Side-chain replacements in a minibinder against a SUKH-3 immunity protein

The target, a SUKH-3 immunity protein of a toxin-antitoxin system, has the sequence: MSSANGNRGASSPGAGQHGGVADLLWDDVKCFFDPDLMGPLPDVRVPDASAGDWQEVLDLVAERDWQCQYSEDETPLPVPRAEAVLSRSADAGYPSLRVWPTADVLAIFRFYADDEIDFDVDLRELQGQGQLDVFCGFLREIGRRLGKPVLMDPQGRCGHPVLGFDVGADRVVLLAEPGQVTAGDG

The starting design, a minibinder of 65 residues, has the sequence: GLTLEEIYDGYVQRQIDAIEQYKEDLANADEDADRDEAYLDEKIKLKRALKKYKELLKEYYAENN

The predicted pose of the binder on its target:
């Protein structure tokens, strides 16, 4: 059986590595990633999307060989065409696509509507500069592929993004001031 | 078929049901994982309620053209 995996497995390239210039510095943005201040489960969304944009995201996941699992009501199934899953009746089982850009970061796409792409992430996985770089890289990959912004709303704060991929800047930028963050009203 | 008023009232009721279920789930939550699940369940139900509403409107206008 295989044997020698202990000596060189410490640093693997991942989806978040991009040549040294971070989109955002952790120390500048960490308040937006504090689960106690922001809620642990923000929404990330691409507004004004289409079924074609959804298909581009599915194709991107395959092209990057990111680990993924598609399920309906927790039953694993092959990844469908976007139009097929998006056109299903509201009474059909609940689809989800789990995507791991790296082993430590999970994004869950739920196919709620054809005119907006959204996915869930867990801020508890996104602590520190390294994980921030993975997250920003993921937003950038999607935003570049679609030519569209990719915006993160704090948990329960739909329509009030704090950061996002800006097409013109070609990087993730802050959309809220760090000193203006408040805990959710929840 | 359903009238527009019935379609809207159904949507409102599904929202109310989802919100009330969320309150019950929070009241019964023992750990942070239970609270996370309650939040996600409410969000999913509200999104599905909206999808159902749009679906019924589409069927209504298709039948009345």
């Amino acid at each position: 059986m295989s044997s020698a995996n202990g000596n060189r497995g410490a640093s693997s390239p991942g989806a978040g590595q991009h040549g040294g210039v971070a989109d955002l510095l952790w120390d500048d943005v960490k308040c937006f990633f504090d689960p106690d201040l922001m809620g642990p489960l923000p929404d990330v969304r691409v507004p004004d999307a289409s079924a074609g944009d959804w298909q581009e995201v599915l194709d991107l996941v395959a092209e990057r060989d990111w680990q993924c699992q598609y399920s309906e009501d927790e039953t694993p199934l092959p990844v469908p065409r976007a139009e097929a899953v998006l056109s299903r009746s509201a009474d059909a089982g609940y689809p989800s696509l789990r995507v791991w850009p790296t082993a430590d970061v999970l994004a869950i796409f739920r196919f709620y509507a054809d005119d907006e792409i959204d996915f869930d992430v867990d801020l508890r996985e996104l602590q520190g500069q390294g994980q921030l770089d993975v997250f920003c890289g993921f937003l950038r990959e999607i935003g570049r592929r679609l030519g569209k912004p990719v915006l993160m709303d704090p948990q329960g704060r739909c329509g009030h993004p704090v950061l996002g991929f800006d097409v013109g800047a070609d990087r993730v930028v802050l959309l809220a001031e760090p000193g203006q963050v408040t805990a959710g009203d929840g | 078929g359903l009238t527009l008023e019935e379609i809207y009232d159904g949507y409102v009721q599904r929202q109310i049901d989802a919100i009330e279920q969320y309150k019950e789930d929070l009241a019964n939550a023992d750990e942070d994982a239970d609270r996370d699940e309650a939040y996600l369940d409410e969000k999913i139900k509200l999104k599905r309620a909206l999808k159902k509403y749009k679906e019924l409107l589409k069927e209504y206008y298709a039948e009345n053209n």

The binder lays its second helix across a site made largely of loops. At one end the target presents Leu41 and Arg124, with Gln155 and Gly156 nearby. In the middle it offers the acidic Asp43 and Asp120 and the aromatic Tyr94 and Tyr112, and at the other end a loop running from Arg88 to Ala92. All structures and binding outcomes described here are computed, and none has been measured.

Each step alters the best design so far, called the incumbent, and its replacements are carried forward only if they improve on it. Replaced residues always belong to the binder, and their contact partners to the target.

The first step changes lysine 43 to arginine and arginine 48 to leucine. Lys43 forms salt bridges with Asp43 and Asp120 and rests on Tyr112, while Arg48 hydrogen-bonds to the backbone of Ala90 and Ala92 and lies against Tyr94. With both applied, binding is predicted to be greatly reduced. The variant has no reliable placement on the target, so its contacts are unknown. Leucine cannot supply arginine's hydrogen bonds, although the bulkier charged group at 43 may also fit poorly.

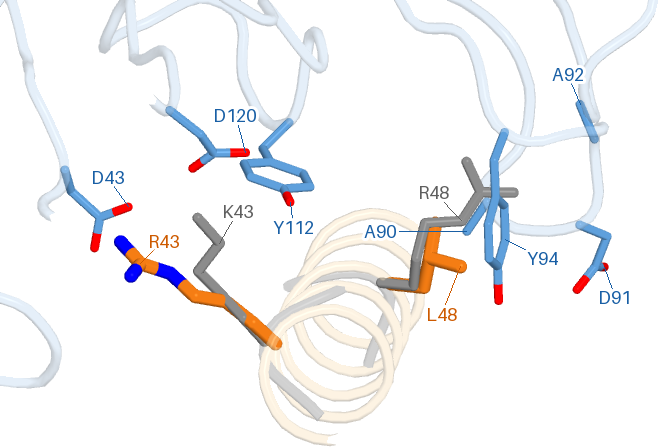
Lysine 43 to arginine and arginine 48 to leucine, overlaid on the earlier pose, with old side chains gray, new ones orange and target residues, including Asp43, Tyr94 and Asp120, blue. Each close-up shows one of several predicted models, with close polar atoms joined by dashes; only those that persist from model to model count as bonds in the text.

The second step changes arginine 48 to methionine and lysine 52 to isoleucine. Both original residues hold the target's loop, Lys52 by touching Ala90 and pairing with Asp91. In the model, the combination seems strongly unfavorable to binding. No dependable complex emerges, plausibly because hydrophobic side chains can replace neither the hydrogen bonds nor the salt bridge.

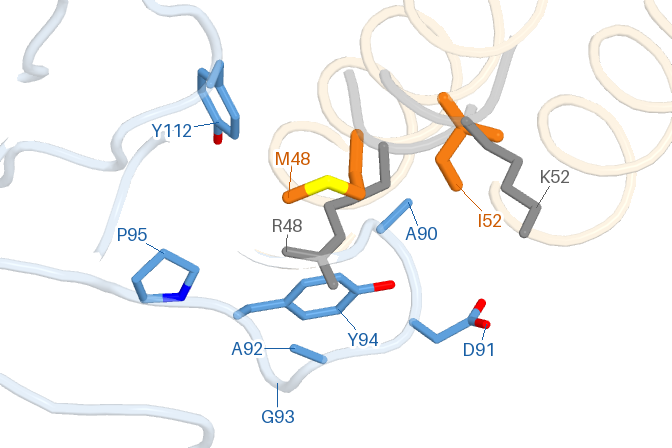
Arginine 48 to methionine and lysine 52 to isoleucine, beside the target's Ala90, Asp91 and Tyr94.

The third step changes aspartate 36 to methionine and isoleucine 44 to valine. Asp36 touches Leu41 and pairs with Arg124, and Ile44 sits against Tyr94, Arg110 and Tyr112. Predicted binding holds roughly steady, and the incumbent stays. Met36 lies against Pro40, Leu41 and Arg124, while Val44 keeps Tyr94 and Arg110 but loses Tyr112. The added packing may offset the lost salt bridge.

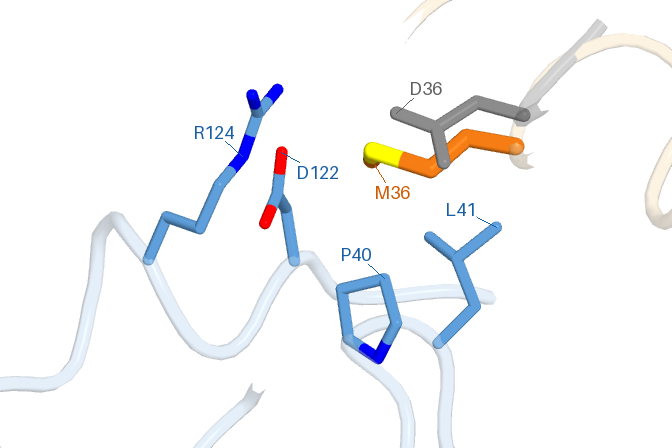
Aspartate 36 to methionine, with the target's Pro40, Leu41 and Arg124.

The fourth step changes lysine 43 to arginine and lysine 52 to tyrosine, replacing the partner of Asp43 and Asp120 and the partner of Asp91. The expected effect on affinity is severely detrimental. The binder's position becomes uncertain. Tyrosine gives up a complementary charge, and arginine, though still positive, may not match lysine's geometry.

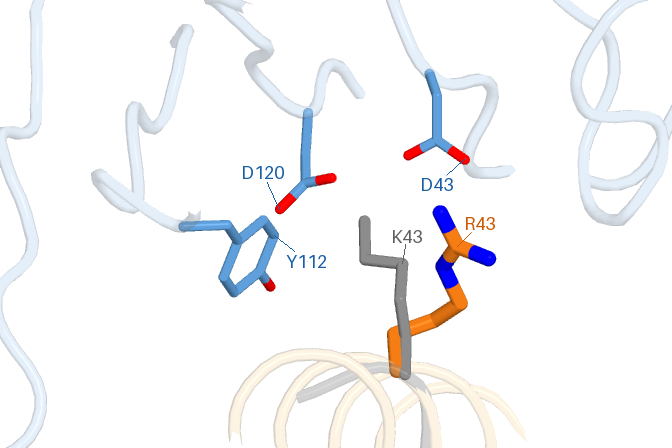
Lysine 43 to arginine, overlaid on the earlier pose near the target's Asp43, Tyr112 and Asp120.

The fifth step changes leucine 40 to valine and arginine 48 to aspartate. Leu40 leans on Leu41, and Arg48 bonds to the loop backbone. With these replacements, modelled binding falls steeply. No convincing arrangement is found. Aspartate is a likely cause, being short, unable to donate hydrogen bonds and of the same charge as the target's nearby Asp91.

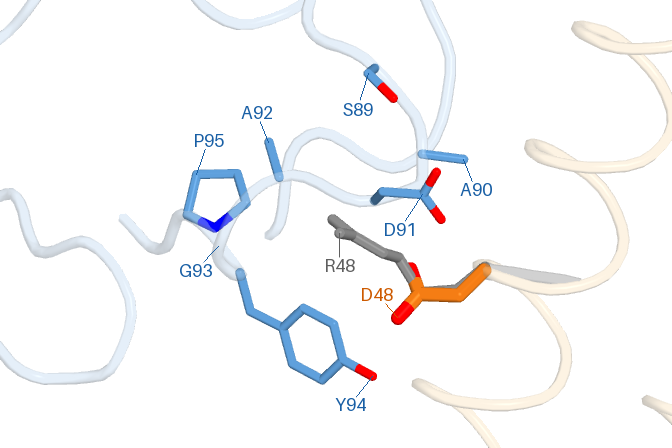
Arginine 48 to aspartate, overlaid on the earlier pose beside the target's Ala90, Asp91 and Ala92.

The sixth step changes leucine 40 to tyrosine, at the Leu41 contact, and glutamate 55 to lysine. Glu55 touches Ser89 and hydrogen-bonds to the backbone of Ala90. The pair appears highly unfavorable to predicted binding. Although the new contacts are unresolved, tyrosine may crowd its neighbours, and lysine cannot accept a hydrogen bond as glutamate does.

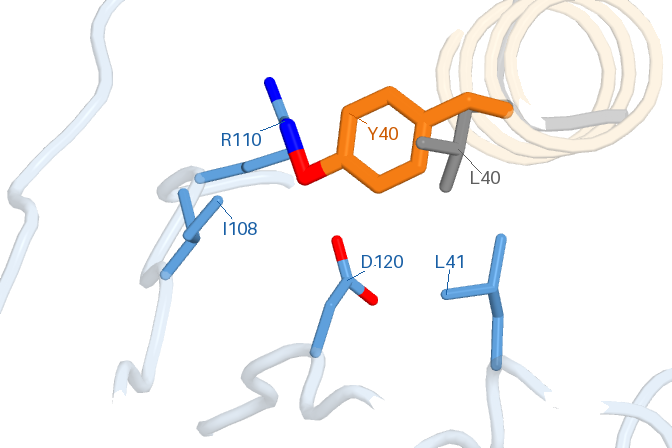
Leucine 40 to tyrosine, with the target's Leu41, Ile108, Arg110 and Asp120.

The seventh step changes aspartate 36 to tyrosine and isoleucine 44 to tyrosine, replacing the partner of Arg124 and the side chain against Tyr94 and Tyr112. Computed binding deteriorates sharply against the incumbent. The binder finds no clear seat, perhaps because a salt bridge is lost and the large rings lack room.

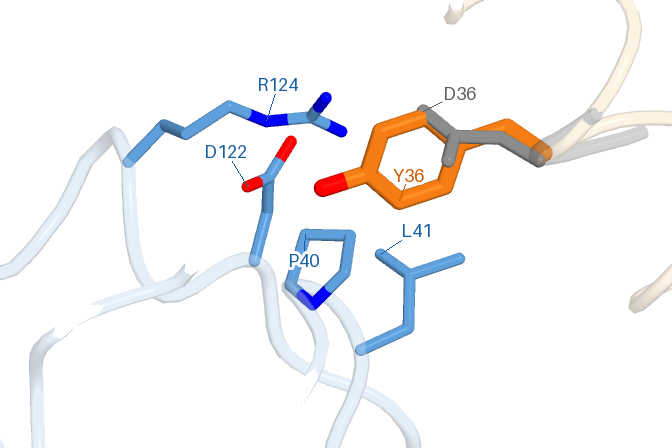
Aspartate 36 to tyrosine, overlaid on the earlier pose near the target's Leu41 and Arg124.

The eighth step changes lysine 43 to histidine and lysine 51 to phenylalanine. Lys43 bridges the central aspartates, while Lys51 hydrogen-bonds to the backbone of Arg88 and touches Ala90. The predicted cost in affinity is large. No trustworthy structure results, but histidine is shorter and mostly neutral, and phenylalanine has no hydrogen-bond donor, so both polar anchors are probably lost.

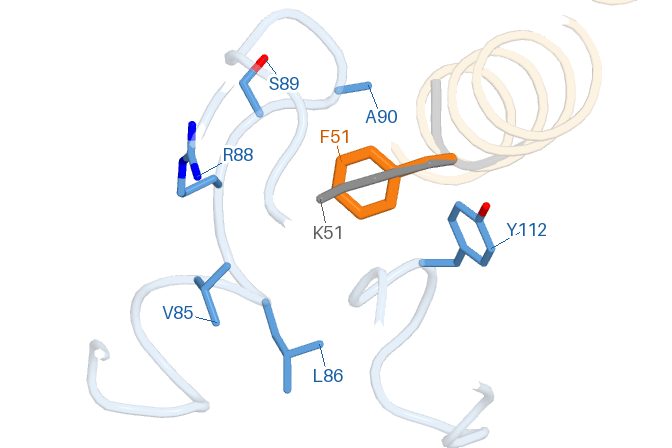
Lysine 51 to phenylalanine, overlaid on the earlier pose beside the target's Leu86, Arg88 and Ala90.

The ninth step changes tyrosine 39 to glutamine and isoleucine 44 to methionine. Tyr39 touches Leu41 and Gln155 and hydrogen-bonds to the backbone of Gly156, and Ile44 meets the central tyrosines. With both in place, binding is expected to be much weaker. The complex is poorly defined, possibly because two flexible chains pack less well than a ring and a branched side chain.

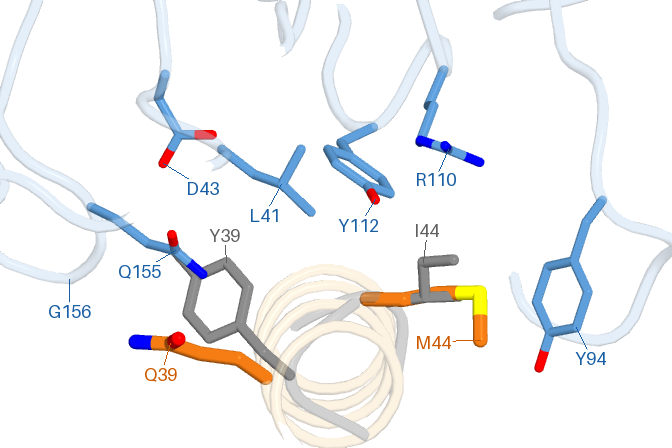
Tyrosine 39 to glutamine and isoleucine 44 to methionine, with the target's Leu41, Tyr94, Tyr112 and Gln155.

The tenth step changes lysine 47 to serine and lysine 51 to histidine. Lys47 lies along Tyr112, and Lys51 reaches the Arg88 backbone. Together the replacements seem very unfavorable to modelled binding. No firm placement is obtained. Both new residues may fall short of the old partners, and both remove positive charge facing an acidic target.

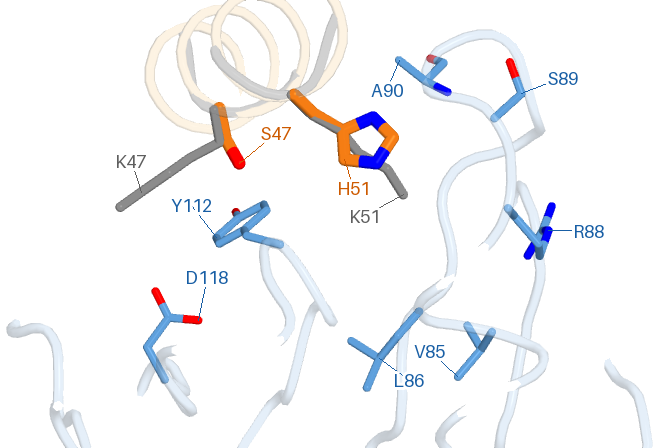
Lysine 47 to serine and lysine 51 to histidine, overlaid on the earlier pose near the target's Arg88 and Tyr112.

The eleventh step changes aspartate 36 to glutamate, at the Arg124 salt bridge, and arginine 48 to leucine, at the bonds to Ala90 and Ala92. Predicted binding drops far below the incumbent's. The interface cannot be read reliably, but glutamate preserves the charge, so suspicion falls mainly on the loss of Arg48.

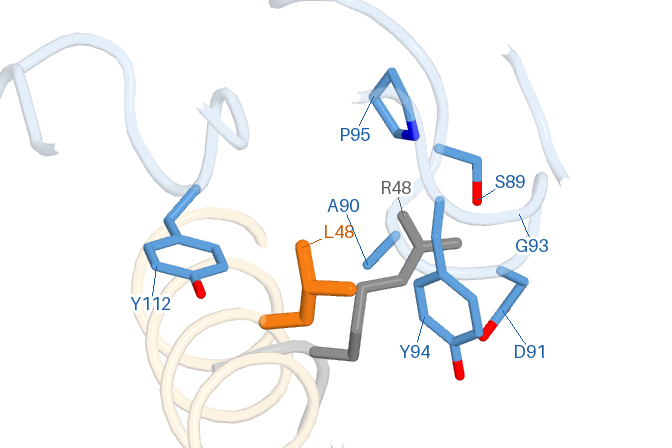
Arginine 48 to leucine, beside the target's Ala90, Asp91 and Tyr94.

The twelfth step changes lysine 52 to glutamate and glutamate 55 to valine. The original residues together hold Ser89, Ala90 and Asp91. The computed effect on affinity is heavily detrimental. The binder has no settled position, conceivably because Glu52 repels the target's Asp91 while valine forfeits the hydrogen bond to Ala90.

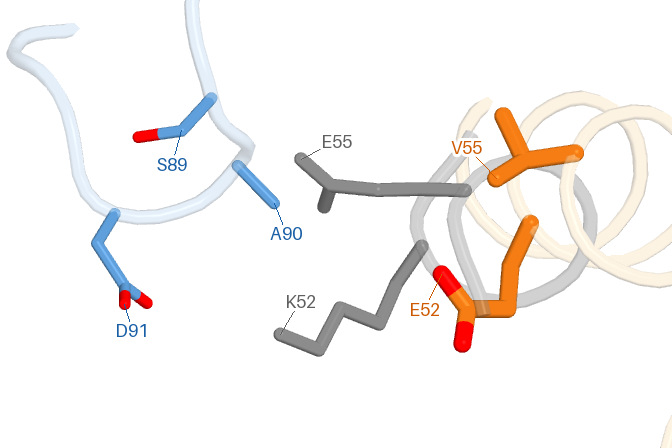
Lysine 52 to glutamate and glutamate 55 to valine, with the target's Ser89, Ala90 and Asp91.

The thirteenth step changes lysine 52 to arginine and lysine 54 to phenylalanine. Lys52 pairs with Asp91, whereas Lys54 only grazes Asp115. With the pair applied, predicted binding is greatly reduced. No secure placement is found, and the old contacts do not readily explain why, since one replacement conserves charge and the other is peripheral.

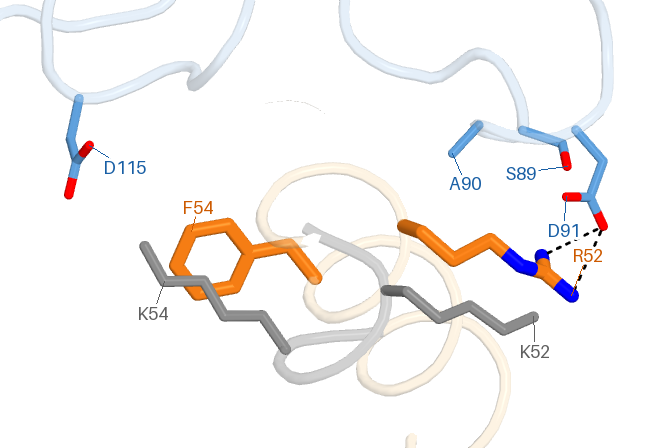
Lysine 52 to arginine and lysine 54 to phenylalanine, near the target's Asp91 and Asp115.

The fourteenth step changes tyrosine 39 to lysine and lysine 47 to leucine. Tyr39 contacts Leu41, Gln155 and Gly156, and Lys47 contacts Tyr112. The combination appears deeply unfavorable to computed binding. The geometry is left uncertain, but losing the ring at 39 may matter, and branched leucine may follow Tyr112 less well than lysine does.

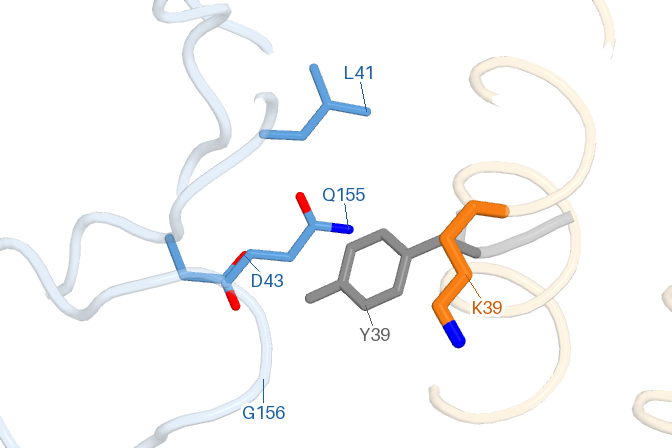
Tyrosine 39 to lysine, with the target's Leu41, Asp43, Gln155 and Gly156.

The fifteenth step changes aspartate 32 to glutamate and leucine 40 to valine. Asp32 has no stable contact with the target, and Leu40 rests on Leu41. Predicted binding improves, and the variant becomes the incumbent. Glu32 forms a salt bridge with Arg124, while Val40 only brushes Leu41 and Arg110. Glutamate's longer reach is the likely benefit, though neither replacement is tested alone. The tolerance of valine here also suggests that Asp48 is the main liability in the fifth step.

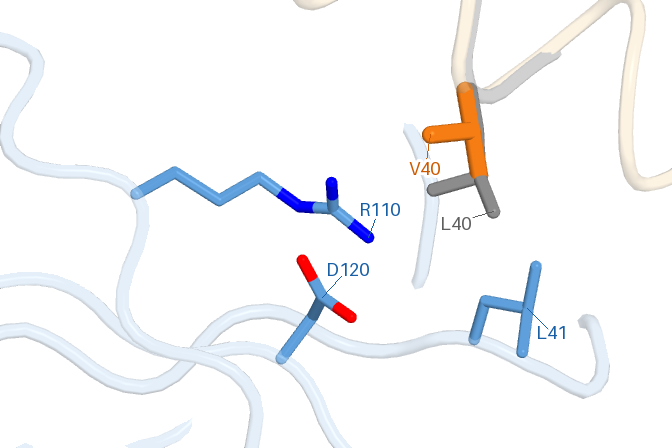
Leucine 40 to valine, with the target's Leu41, Arg110 and Asp120.

The sixteenth step, retaining Glu32 and Val40, changes tyrosine 39 to tryptophan and glutamate 42 to lysine. Tyr39 touches Leu41 and Gln155 and bonds to Gly156, while Glu42 has no lasting partner. The expected effect on affinity is beneficial, and both replacements join the incumbent. Trp39 gives up Leu41 and the hydrogen bond but spreads over Gln155, Gly156, Asp185 and Gly186, and Lys42 hydrogen-bonds to the backbone of Asp185. The gain plausibly comes from their joint hold on the target's C-terminal tail.

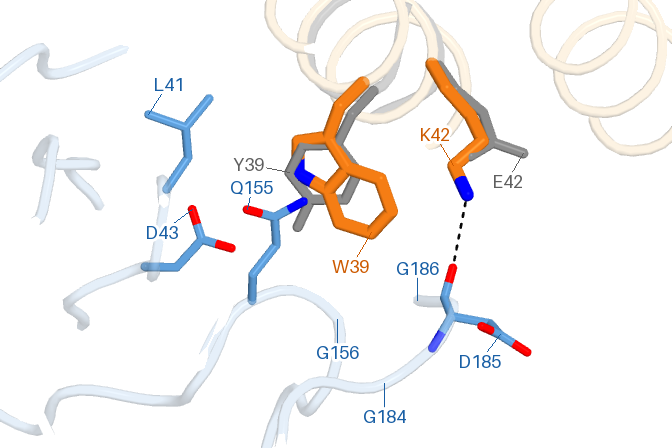
Tyrosine 39 to tryptophan and glutamate 42 to lysine, with the target's Gln155, Gly156, Asp185 and Gly186.

The seventeenth step changes glutamate 32 to arginine and aspartate 36 to glutamate. Both original residues pair with Arg124. With these applied, binding is predicted to weaken greatly, and the incumbent stands. Glu36 keeps the salt bridge and touches Pro40 instead of Leu41. Arg32 pairs with the target's own Asp36 but brings positive charge close to Arg124. Elsewhere, Trp39 and Lys42 lose Asp185, and Lys43 loses Tyr112, suggesting that repulsion, the longer side chain at 36, or both disturb the seating of the helix.

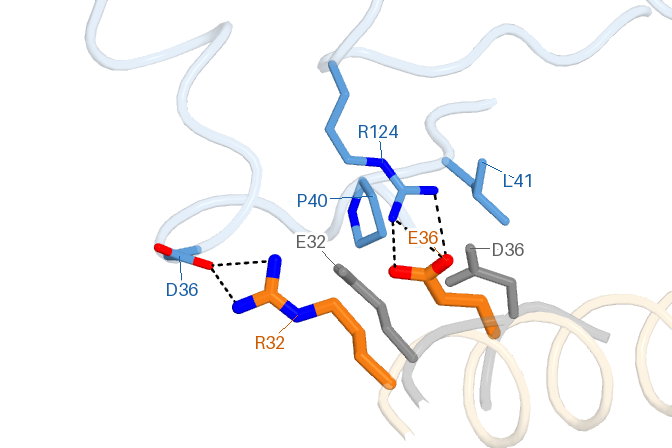
Glutamate 32 to arginine and aspartate 36 to glutamate in the binder, facing the target's Asp36, Pro40, Leu41 and Arg124.

The best design overall comes from the sixteenth step and carries Glu32, Trp39, Val40 and Lys42. Its interface is modelled with confidence, and it is predicted to bind far better than the starting design. Its sequence is: GLTLEEIYDGYVQRQIDAIEQYKEDLANADEEADRDEAWVDKKIKLKRALKKYKELLKEYYAENN

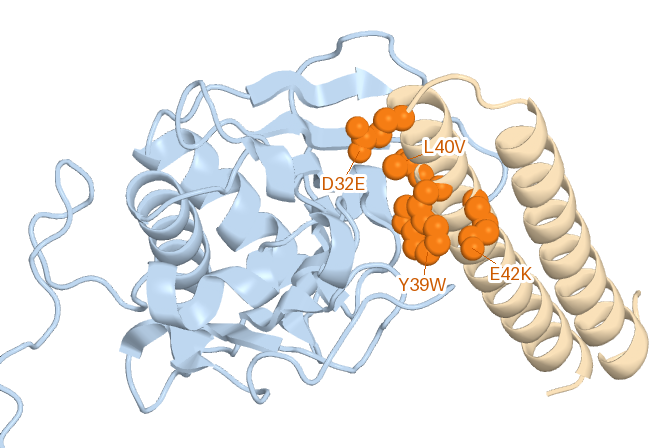
The whole final complex, with the target pale blue, the binder pale orange and side chains that differ from the start as orange spheres.

The predictions favor a helix whose chemistry follows the site along its length. At one end, acidic side chains at binder positions 32 and 36 meet the target's Arg124, although methionine at 36 is tolerated alongside valine at 44. A large aromatic residue at 39 and lysine at 42 engage the target's tail, and valine suffices at 40. In the middle, the favored binder has Lys43 for the target's Asp43 and Asp120, a compact branched hydrophobic residue at 44, and Lys47 against the target's Tyr112. At the far end, its Arg48, Lys51 and Glu55 supply long polar side chains that bond to the loop backbone, while Lys52 pairs with the target's Asp91.

The predictions argue against hydrophobic or charge-reversed residues facing that loop, loss of the ring at 39, tyrosine at 36, 40 or 44, and positive charge beside the target's Arg124. Even arginine in place of lysine at 43 or 52 appears only in variants expected to bind much more weakly. Because every step alters two positions, these preferences remain inferences from pairs, with the most repeated support for keeping the binder's Lys43, Arg48 and Lys52.